# Mutating a minibinder against a putative quinol monooxygenase

The target was a putative quinol monooxygenase from Aliamphritea, possibly a single domain of the full protein. Its binding site was a mostly helical surface, mixing hydrophobic side chains with polar and charged ones.

Target sequence: MAITRINQFQASSGNEENMQLFLLSLVPYISGSPGCISCEVLRNDDNPSQCIVLERWESKDAHRASVANFPQKDMHAAMVLFTTSPQGWYYSPVAEQAAI

Starting binder, 85 residues: MDRVILRTSRGDTLEIYLRDARSTGRGYRLDDPDIGLVFVRFLEKPGEEEVIVLFFEKIDGDEYKPKVKRYTAPASDPEAVIDID

Predicted complex (target, then binder):
């Protein structure tokens, strides 16, 4: 069963666009990871300093493997872009739903 | 366009092939004590390639300052050279 991963990001003051660029630069890596179905960066229209990365994965293990393969030093350097450490959660559909 | 060459004022260079950059999305590193992680994004436009370079300049301690350079070149050019500092 496919799983959804939502990661939340809050830009530090003056880094809103820089954060968006950073998140967009990750899309090829995430999308190319084994088991990734899709990856999209979304901005909160009511709070543009906040973005999410919306990911679809074949399994939680596939997502965890992608995270483990990402260089931790690169993420640490990018932490200046965020007010707090990014948070993320897995979501399952409540019921089967038709695509629109 | 096949590649970009990032260049520092110290003369350090990094070659980034667009094919690899589009498929990996991970950061790149320069052999430069003042410039840390580099992310490159490519935006295809009619007849052109826009290259966006986000990099993190290391300052005192473990602090970083984000910087962005933007370049546009004809898509027919085989390469672009970008001076990032």
């Amino acid at each position: 069963m496919a799983i959804t991963r939502i990661n939340q990001f809050q830009a530090s003051s003056g880094n809103e666009e820089n954060m968006q660029l950073f998140l967009l630069s990750l899309v090829p890596y995430i999308s190319g990871s084994p088991g990734c179905i899709s990856c999209e960066v979304l901005r909160n229209d009511d709070n543009p300093s906040q973005c999410i990365v919306l990911e679809r994965w074949e399994s939680k293990d596939a997502h965890r493997a992608s995270v483990a393969n990402f260089p931790q030093k690169d993420m640490h350097a990018a932490m200046v872009l965020f007010t707090t450490s990014p948070q993320g959660w897995y979501y399952s559909p409540v019921a089967e739903q038709a695509a629109i | 366009m096949d590649r970009v060459i990032l260049r520092t004022s110290r003369g350090d260079t990094l070659e980034i092939y667009l094919r690899d950059a589009r498929s990996t999305g991970r950061g790149y590193r320069l052999d430069d004590p003042d410039i840390g992680l580099v992310f490159v994004r490519f935006l295809e436009k009619p007849g052109e390639e826009e290259v966006i370079v986000l990099f993190f300049e290391k300052i005192d301690g473990d602090e970083y300052k984000p910087k962005v350079k933007r370049y546009t070149a004809p898509a027919s050019d085989p390469e672009a050279v970008i001076d990032i500092d």

The starting binder laid its strands across the target's L21, F22, L24, S25, A78, V80 and L81, with salt bridges to E17 and D74. Each mutant was made from the template, meaning the best design up to that point. All structures and binding effects here were computed, and none was measured.

## Mutant 1

Think of L to I at position 37, F to L at 56 and V to I at 68 as a predicted downgrade to binding. In the template, these residues touched the target's D74 and A77, its A78, V80 and L81, and its L21, respectively. The mutant had no reliable pose. All three swaps stayed hydrophobic, so shape may have mattered.

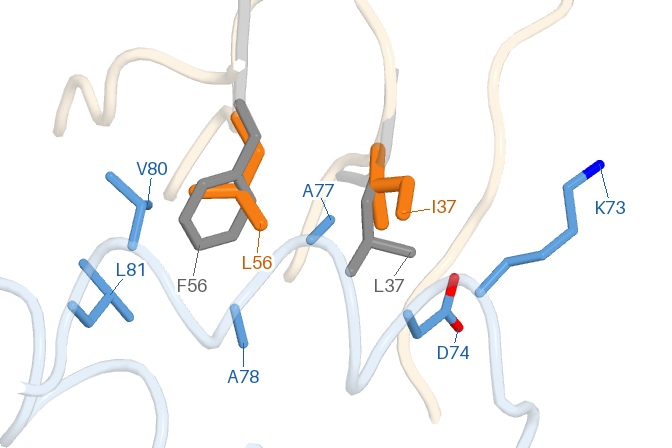
Binder F to L at 56 and L to I at 37 near target D74, A77, V80 and L81, with old side chains gray, new ones orange and target residues blue. Throughout, dashed lines are the polar contacts of just the one model drawn; the text follows the consensus of the predictions, so the two can differ.

## Mutant 2

With G to A at position 36 and E to V at 49, the binder was predicted to outperform the template. Neither position had held a steady contact. Afterwards, A36 grazed the target's A77, V49 still made no lasting contact, and binder R26 settled against the target's Y29. Such small changes did not clearly explain the gain. Both mutations were carried forward.

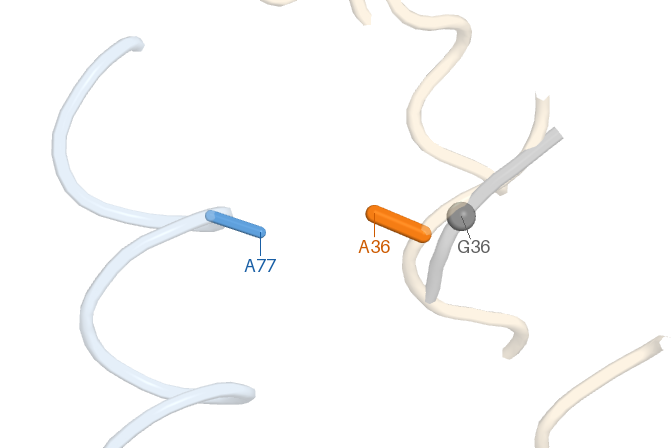
Binder G to A at 36, with target A77.

## Mutant 3

The predicted effect of L to H at position 37, F to W at 56 and R to E at 70 was much weaker binding. L37 had rested on the target's D74, F56 on its A77, A78, V80 and L81, and R70 had paired with its E17. No dependable pose emerged. Tryptophan may have been too bulky, and glutamate may have repelled E17, but neither was tested alone.

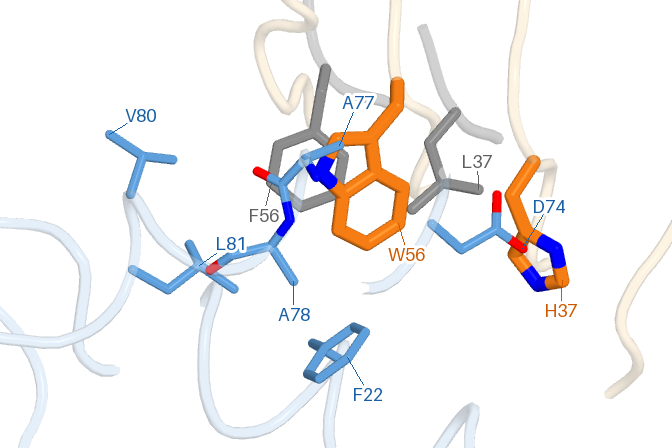
Binder F to W at 56 and L to H at 37, with target F22, D74, A77, V80 and L81.

## Mutant 4

In silico, G to L at position 25 and R to M at 41 lowered the predicted affinity. Where glycine had only brushed the surface, leucine leaned on the target's L26, Y29 and F70. Methionine kept the arginine's contact with target L24, while binder R29 left target K73. The added hydrophobic contact brought no net benefit, for reasons that were unclear.

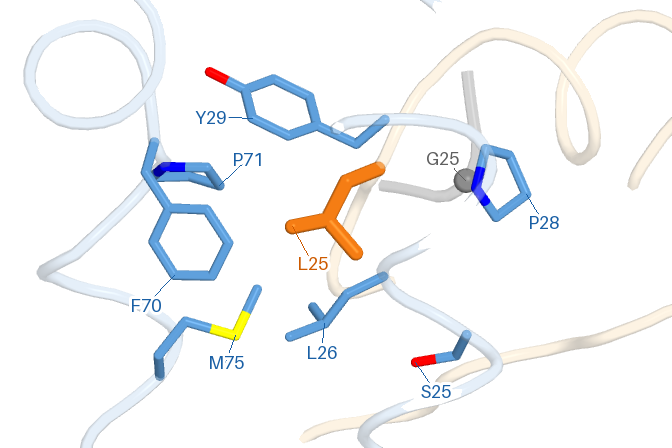
Binder G to L at 25, with target L26, Y29 and F70.

## Mutant 5

R to E at position 29, R to D at 41 and Y to R at 64 amounted to a large predicted downgrade. The old residues had touched the target's K73, L24 and A77, respectively, and the mutant could not be placed with confidence. Glutamate might have suited K73 better than arginine did, but it would also have sat near the target's acidic D74.

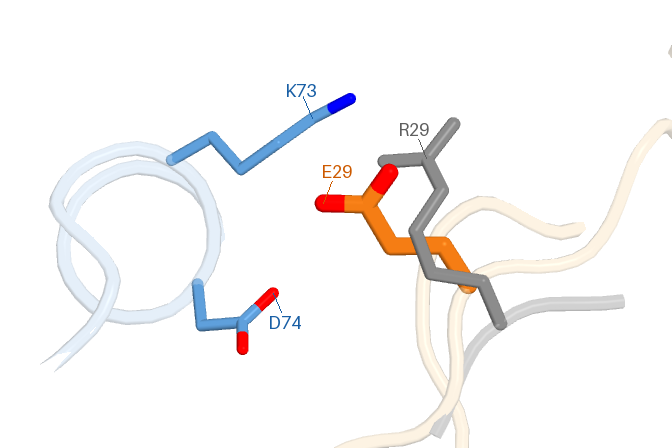
Binder R to E at 29, overlaid on the earlier pose, with target K73 and D74.

## Mutant 6

The mutant with R to D at position 22 and F to Y at 39 performed worse than the template in the model. Position 22 skimmed the target's P28 either way. Tyrosine kept the phenylalanine's contacts with target F22 and S25 but lost L26, perhaps because its hydroxyl fitted poorly. Binder L37 gained target F22, while R29 and R41 lost their packing.

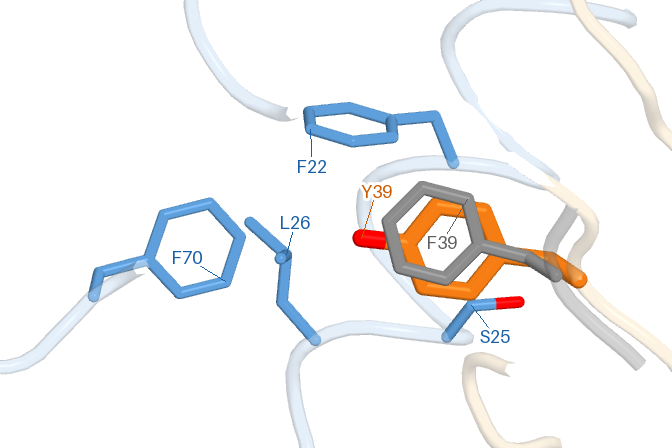
Binder F to Y at 39, with target F22, S25 and L26.

## Mutant 7

With A to V at position 21, Y to R at 64 and R to D at 70, binding was expected to get far weaker. A21 had only grazed the target's P28, but Y64 had covered its A77 and R70 had paired with its E17. The model found no convincing pose. Losing the ring and reversing the charge were both plausible causes.

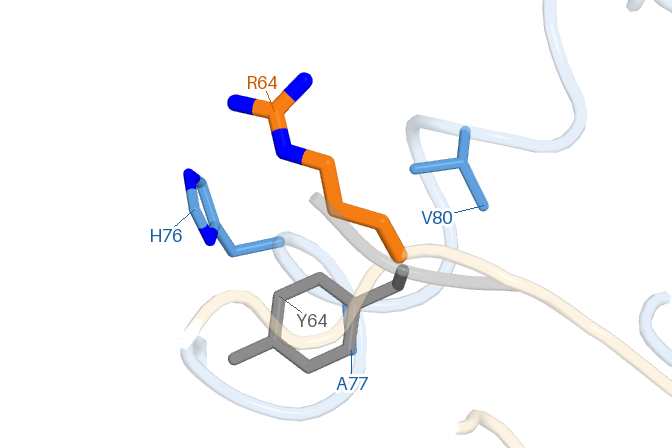
Binder Y to R at 64, with target H76, A77 and V80.

## Mutant 8

G to V at position 27, I to T at 52 and I to L at 84 raised computed affinity. Position 27 went from brushing the target's D74 to packing against its S25. Threonine kept the isoleucine's contact with target L21, and position 84 still had no steady partner.

Around the target's K73, binder P33 and I35 gained backbone hydrogen bonds and A36 packed in, while R29 withdrew. Trading a like-charge neighbor for hydrogen bonds may have outweighed the lost contact between binder R26 and target Y29. All three mutations joined the template.

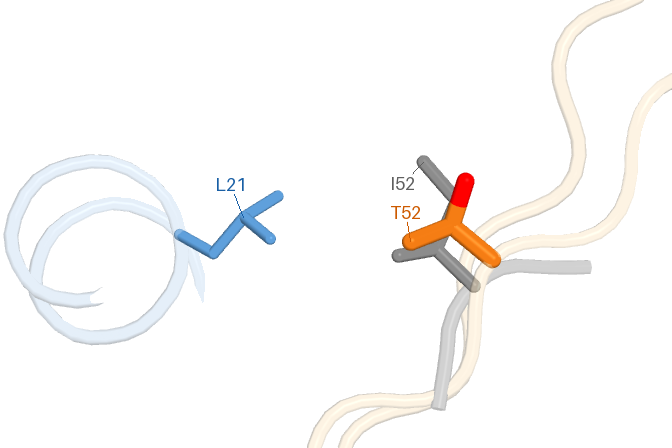
Binder I to T at 52, with target L21.

## Mutant 9

Think of V to I at position 27 and R to E at 41 as a steep downgrade in predicted binding. Valine had sat against the target's S25, whereas isoleucine only skimmed S25, L26 and F70. Position 41 traded a light touch on target L24 for one on L21, and binder F39 lost L24. Looser packing may have contributed.

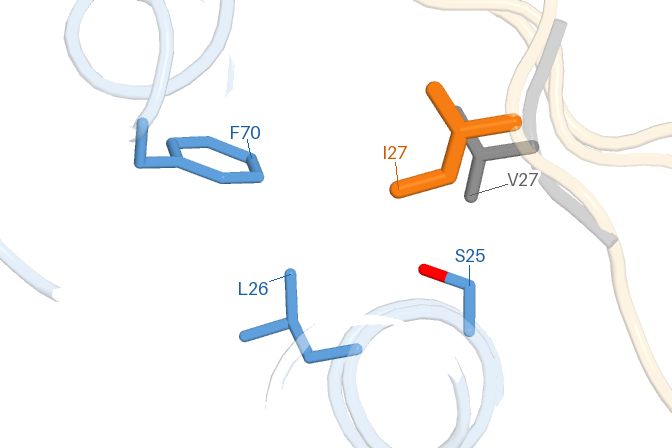
Binder V to I at 27, with target S25, L26 and F70.

## Mutant 10

The form with L to Q at position 54 and Y to R at 64 was predicted to fall far below the template. L54 had covered the target's L21 and F22, and Y64 its H76 and A77. No reliable pose remained. A polar amide probably suited that greasy patch poorly, although every mutant with R64 so far had also lost its pose.

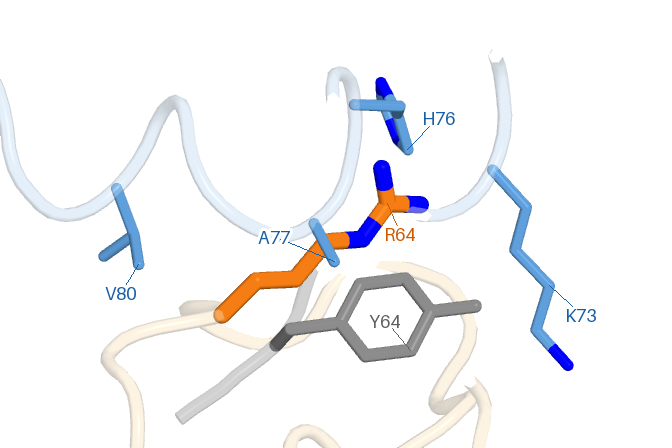
Binder Y to R at 64, overlaid on the earlier pose, with target H76 and A77.

## Mutant 11

The modelled effect of R to Y at position 29 and L to R at 54 was weaker binding. Tyrosine replaced a salt bridge to the target's D74 with a hydrogen bond to S25 and packing against S25, F70 and D74. Arginine abandoned target L21 and F22, only grazing N15 and N18. The binder shifted, gaining some contacts and losing others. Giving up the hydrophobic patch may have cost more than the tyrosine offered.

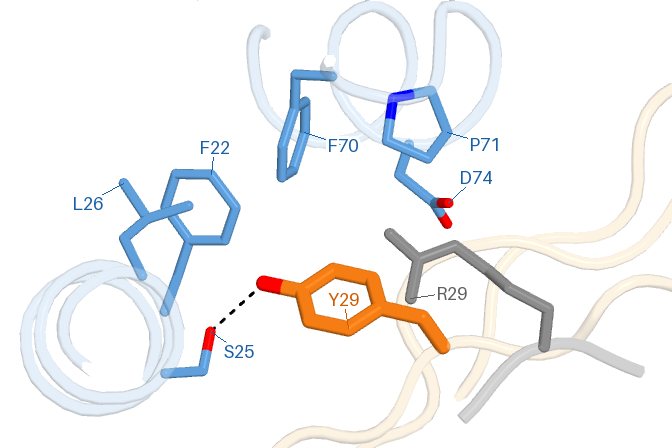
Binder R to Y at 29, with target S25, F70 and D74.

## Mutant 12

In silico, T to F at position 24 and L to H at 37 increased the predicted affinity. Threonine had barely reached the target, but phenylalanine lay across its L24, V27 and P28, a nonpolar patch well suited to a ring. Histidine kept the leucine's packing on target F22 and D74, added S25, and hydrogen-bonded to both S25 and D74, where leucine had only a backbone bond to D74. Binder F39 lost target L24.

Either mutation could have driven the gain, and both were kept. H37 had also appeared in mutant 3, which suggested that its companions or the older template were the problem there.

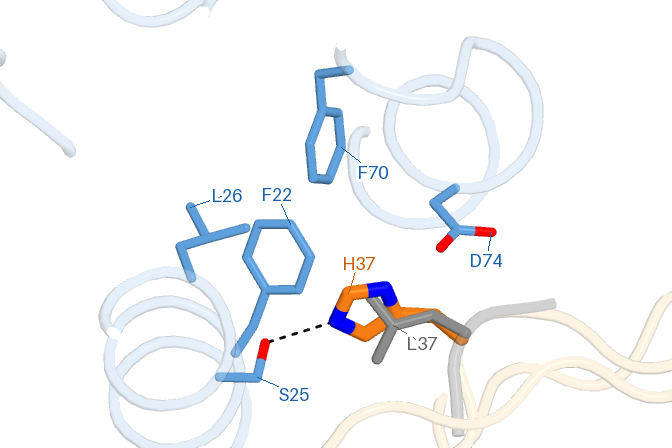
Binder L to H at 37, with target F22, S25 and D74.

## Mutant 13

G to P at position 25 and H to S at 37 made for a major predicted downgrade. Proline pressed on the target's L24 and S25, where glycine had just touched P28. Serine kept a hydrogen bond to target D74 but lost the ring's packing and its bond to S25. Despite new contacts elsewhere, binder I35 and A36 left target K73, and T52 left L21. Serine was probably too small to replace histidine, and proline may have strained its loop.

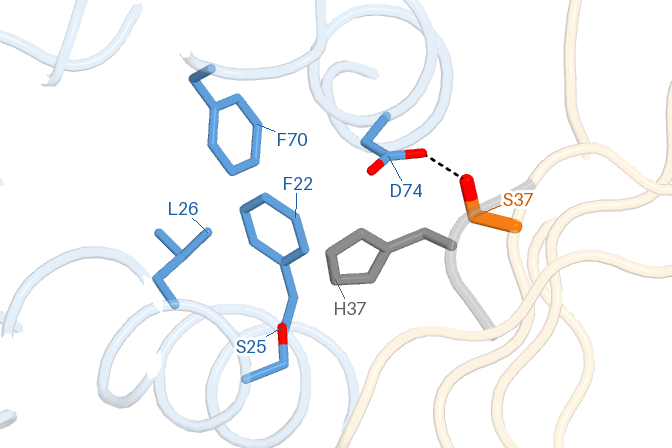
Binder H to S at 37, with target F22, S25 and D74.

## Mutant 14

With I to V at position 35 and L to K at 54, modelled binding was far worse than the template's. Valine preserved the backbone hydrogen bond to the target's K73. Lysine kept target L21 but lost F22, and binder H37 stopped packing against S25. A charge on the hydrophobic patch was the likelier cause.

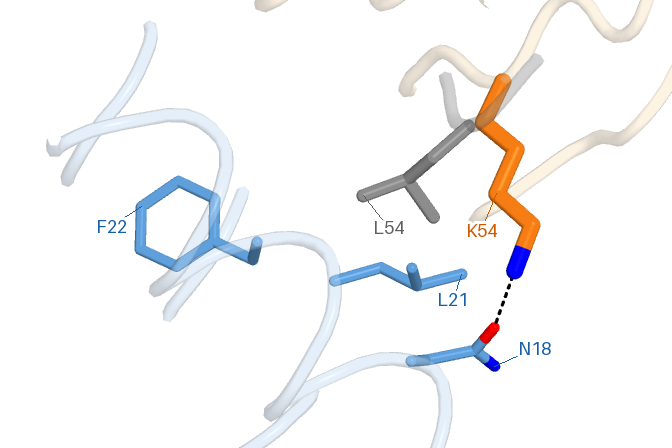
Binder L to K at 54, with target N18, L21 and F22.

## Mutant 15

The expected effect of F to G at position 24, H to S at 37 and D to A at 60 was much weaker binding. Glycine gave up the ring's packing and only brushed the target's P28 and Y29. Serine held just a hydrogen bond to the target's D74 backbone, and position 60 had no steady contact in either form. The binder moved, and I35 and A36 again lost target K73. Removing both rings plausibly loosened its hold.

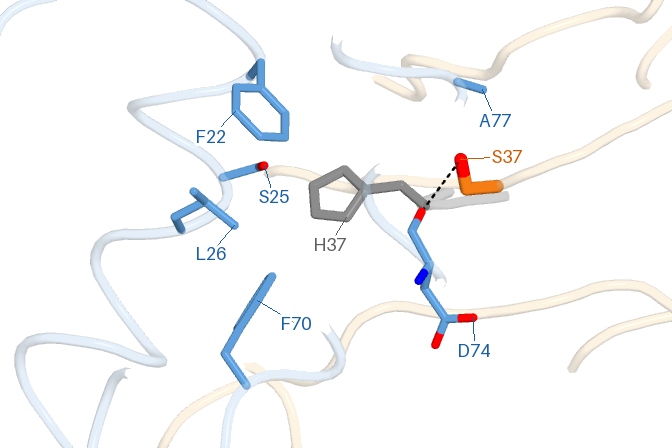
Binder H to S at 37, with target F22, S25, D74 and A77.

## Mutant 16

D to E at position 32 and Y to H at 64 left computed affinity about the same. Either acid only skimmed the target's K73. Histidine kept the tyrosine's contact with target A77 but lost H76, suggesting that a smaller ring could suffice. The template stayed unchanged.

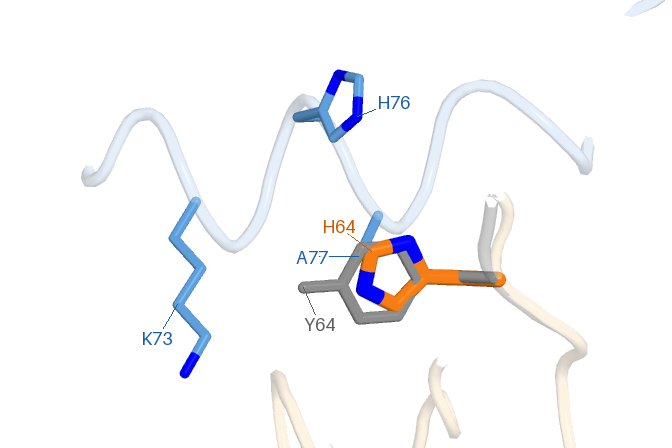
Binder Y to H at 64, with target K73, H76 and A77.

## Mutant 17

Think of F to D at position 24, F to Y at 39 and R to Y at 70 as a large predicted downgrade. The binder changed pose. Position 24 left the target's L24, V27 and P28 to graze S13, N15 and V80. Position 39 moved from target S25 to V80 and L81, and position 70 from a faint touch on E17 and L21 to packing and hydrogen bonding with K73. Aspartate's poor match to the old nonpolar patch may have prompted the move.

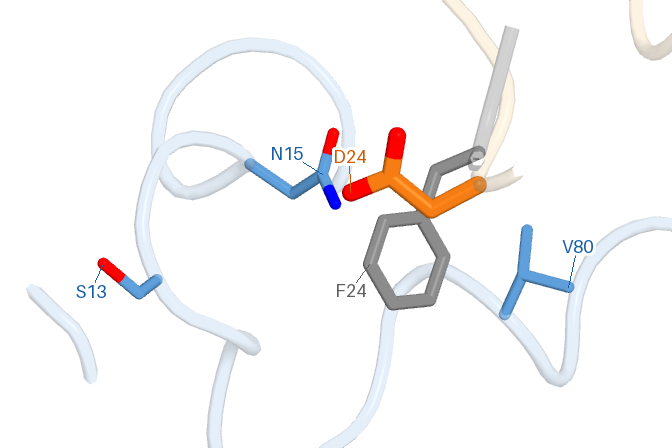
Binder F to D at 24, with the old binder overlaid on the new pose, near target S13, N15 and V80.

## Mutant 18

The form with R to L at position 29, P to M at 33 and L to G at 54 performed far below the template in the model. R29 and P33 had only brushed the target's P71 and K73, while L54 had covered its L21 and F22. There was no trustworthy pose. Glycine probably left that patch bare and may have destabilized the binder's strand.

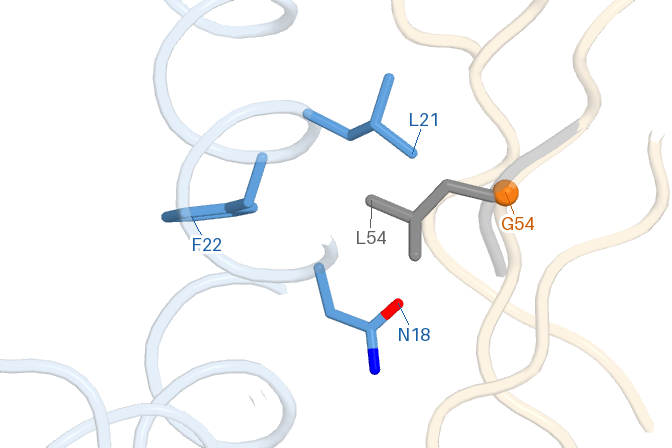
Binder L to G at 54, overlaid on the earlier pose, with target N18, L21 and F22.

## Mutant 19

The predicted effect of F to I at position 39 and R to W at 41 was a sharp drop in binding. Isoleucine kept the contact with the target's S25. Tryptophan packed against target L21 and S25, where arginine had just touched L24. However, binder I35 and A36 lost target K73, and H37 lost F22. The new packing may have come at that loop's expense.

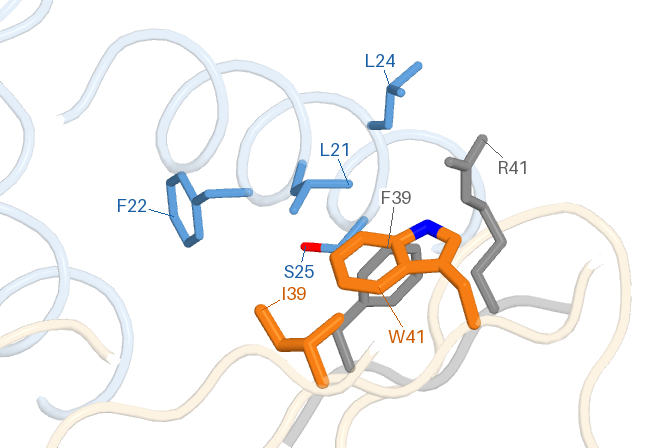
Binder F to I at 39 and R to W at 41, with target L21, F22, L24 and S25.

## What this target wants

Mutant 12 was the best design overall, with a confidently modelled interface and far better predicted binding than the start. Its new residues were F24, V27, A36, H37, V49, T52 and L84.

Final binder: MDRVILRTSRGDTLEIYLRDARSFGRVYRLDDPDIAHVFVRFLEKPGEVEVTVLFFEKIDGDEYKPKVKRYTAPASDPEAVIDLD

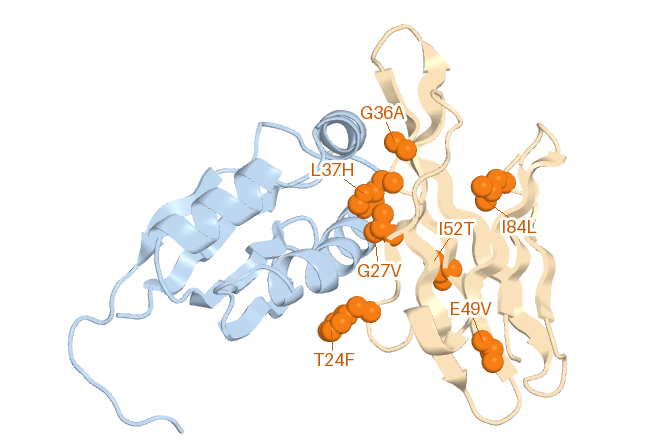
The final complex, with the target pale blue, the binder pale orange and side chains that differ from the start as orange spheres.

Mutations always came in groups, so these preferences were inferred. The predictions favored a hydrophobic core, with binder L54 on the target's L21 and F22, and F56 on its F22, A77, A78, V80 and L81. Binder T52 and V68 also covered target L21, and P66 met N18 and L81.

Around that core, they favored an aromatic ring at binder position 24 for the target's L24, V27 and P28, and a ring that could hydrogen-bond at 37 for its S25 and D74. Binder V27 and F39 flanked target S25, the loop at 35 and 36 held K73, and D62 met H76. Position 64, over target A77, accepted tyrosine or histidine.

The predictions disfavored designs with polar residues or glycine at binder position 54, arginine at 64, serine at 37, glycine or aspartate at 24, or acids at 41 or 70. Every mutant that replaced G25, F39, R41 or F56 also fared worse, even when it added hydrophobic contacts.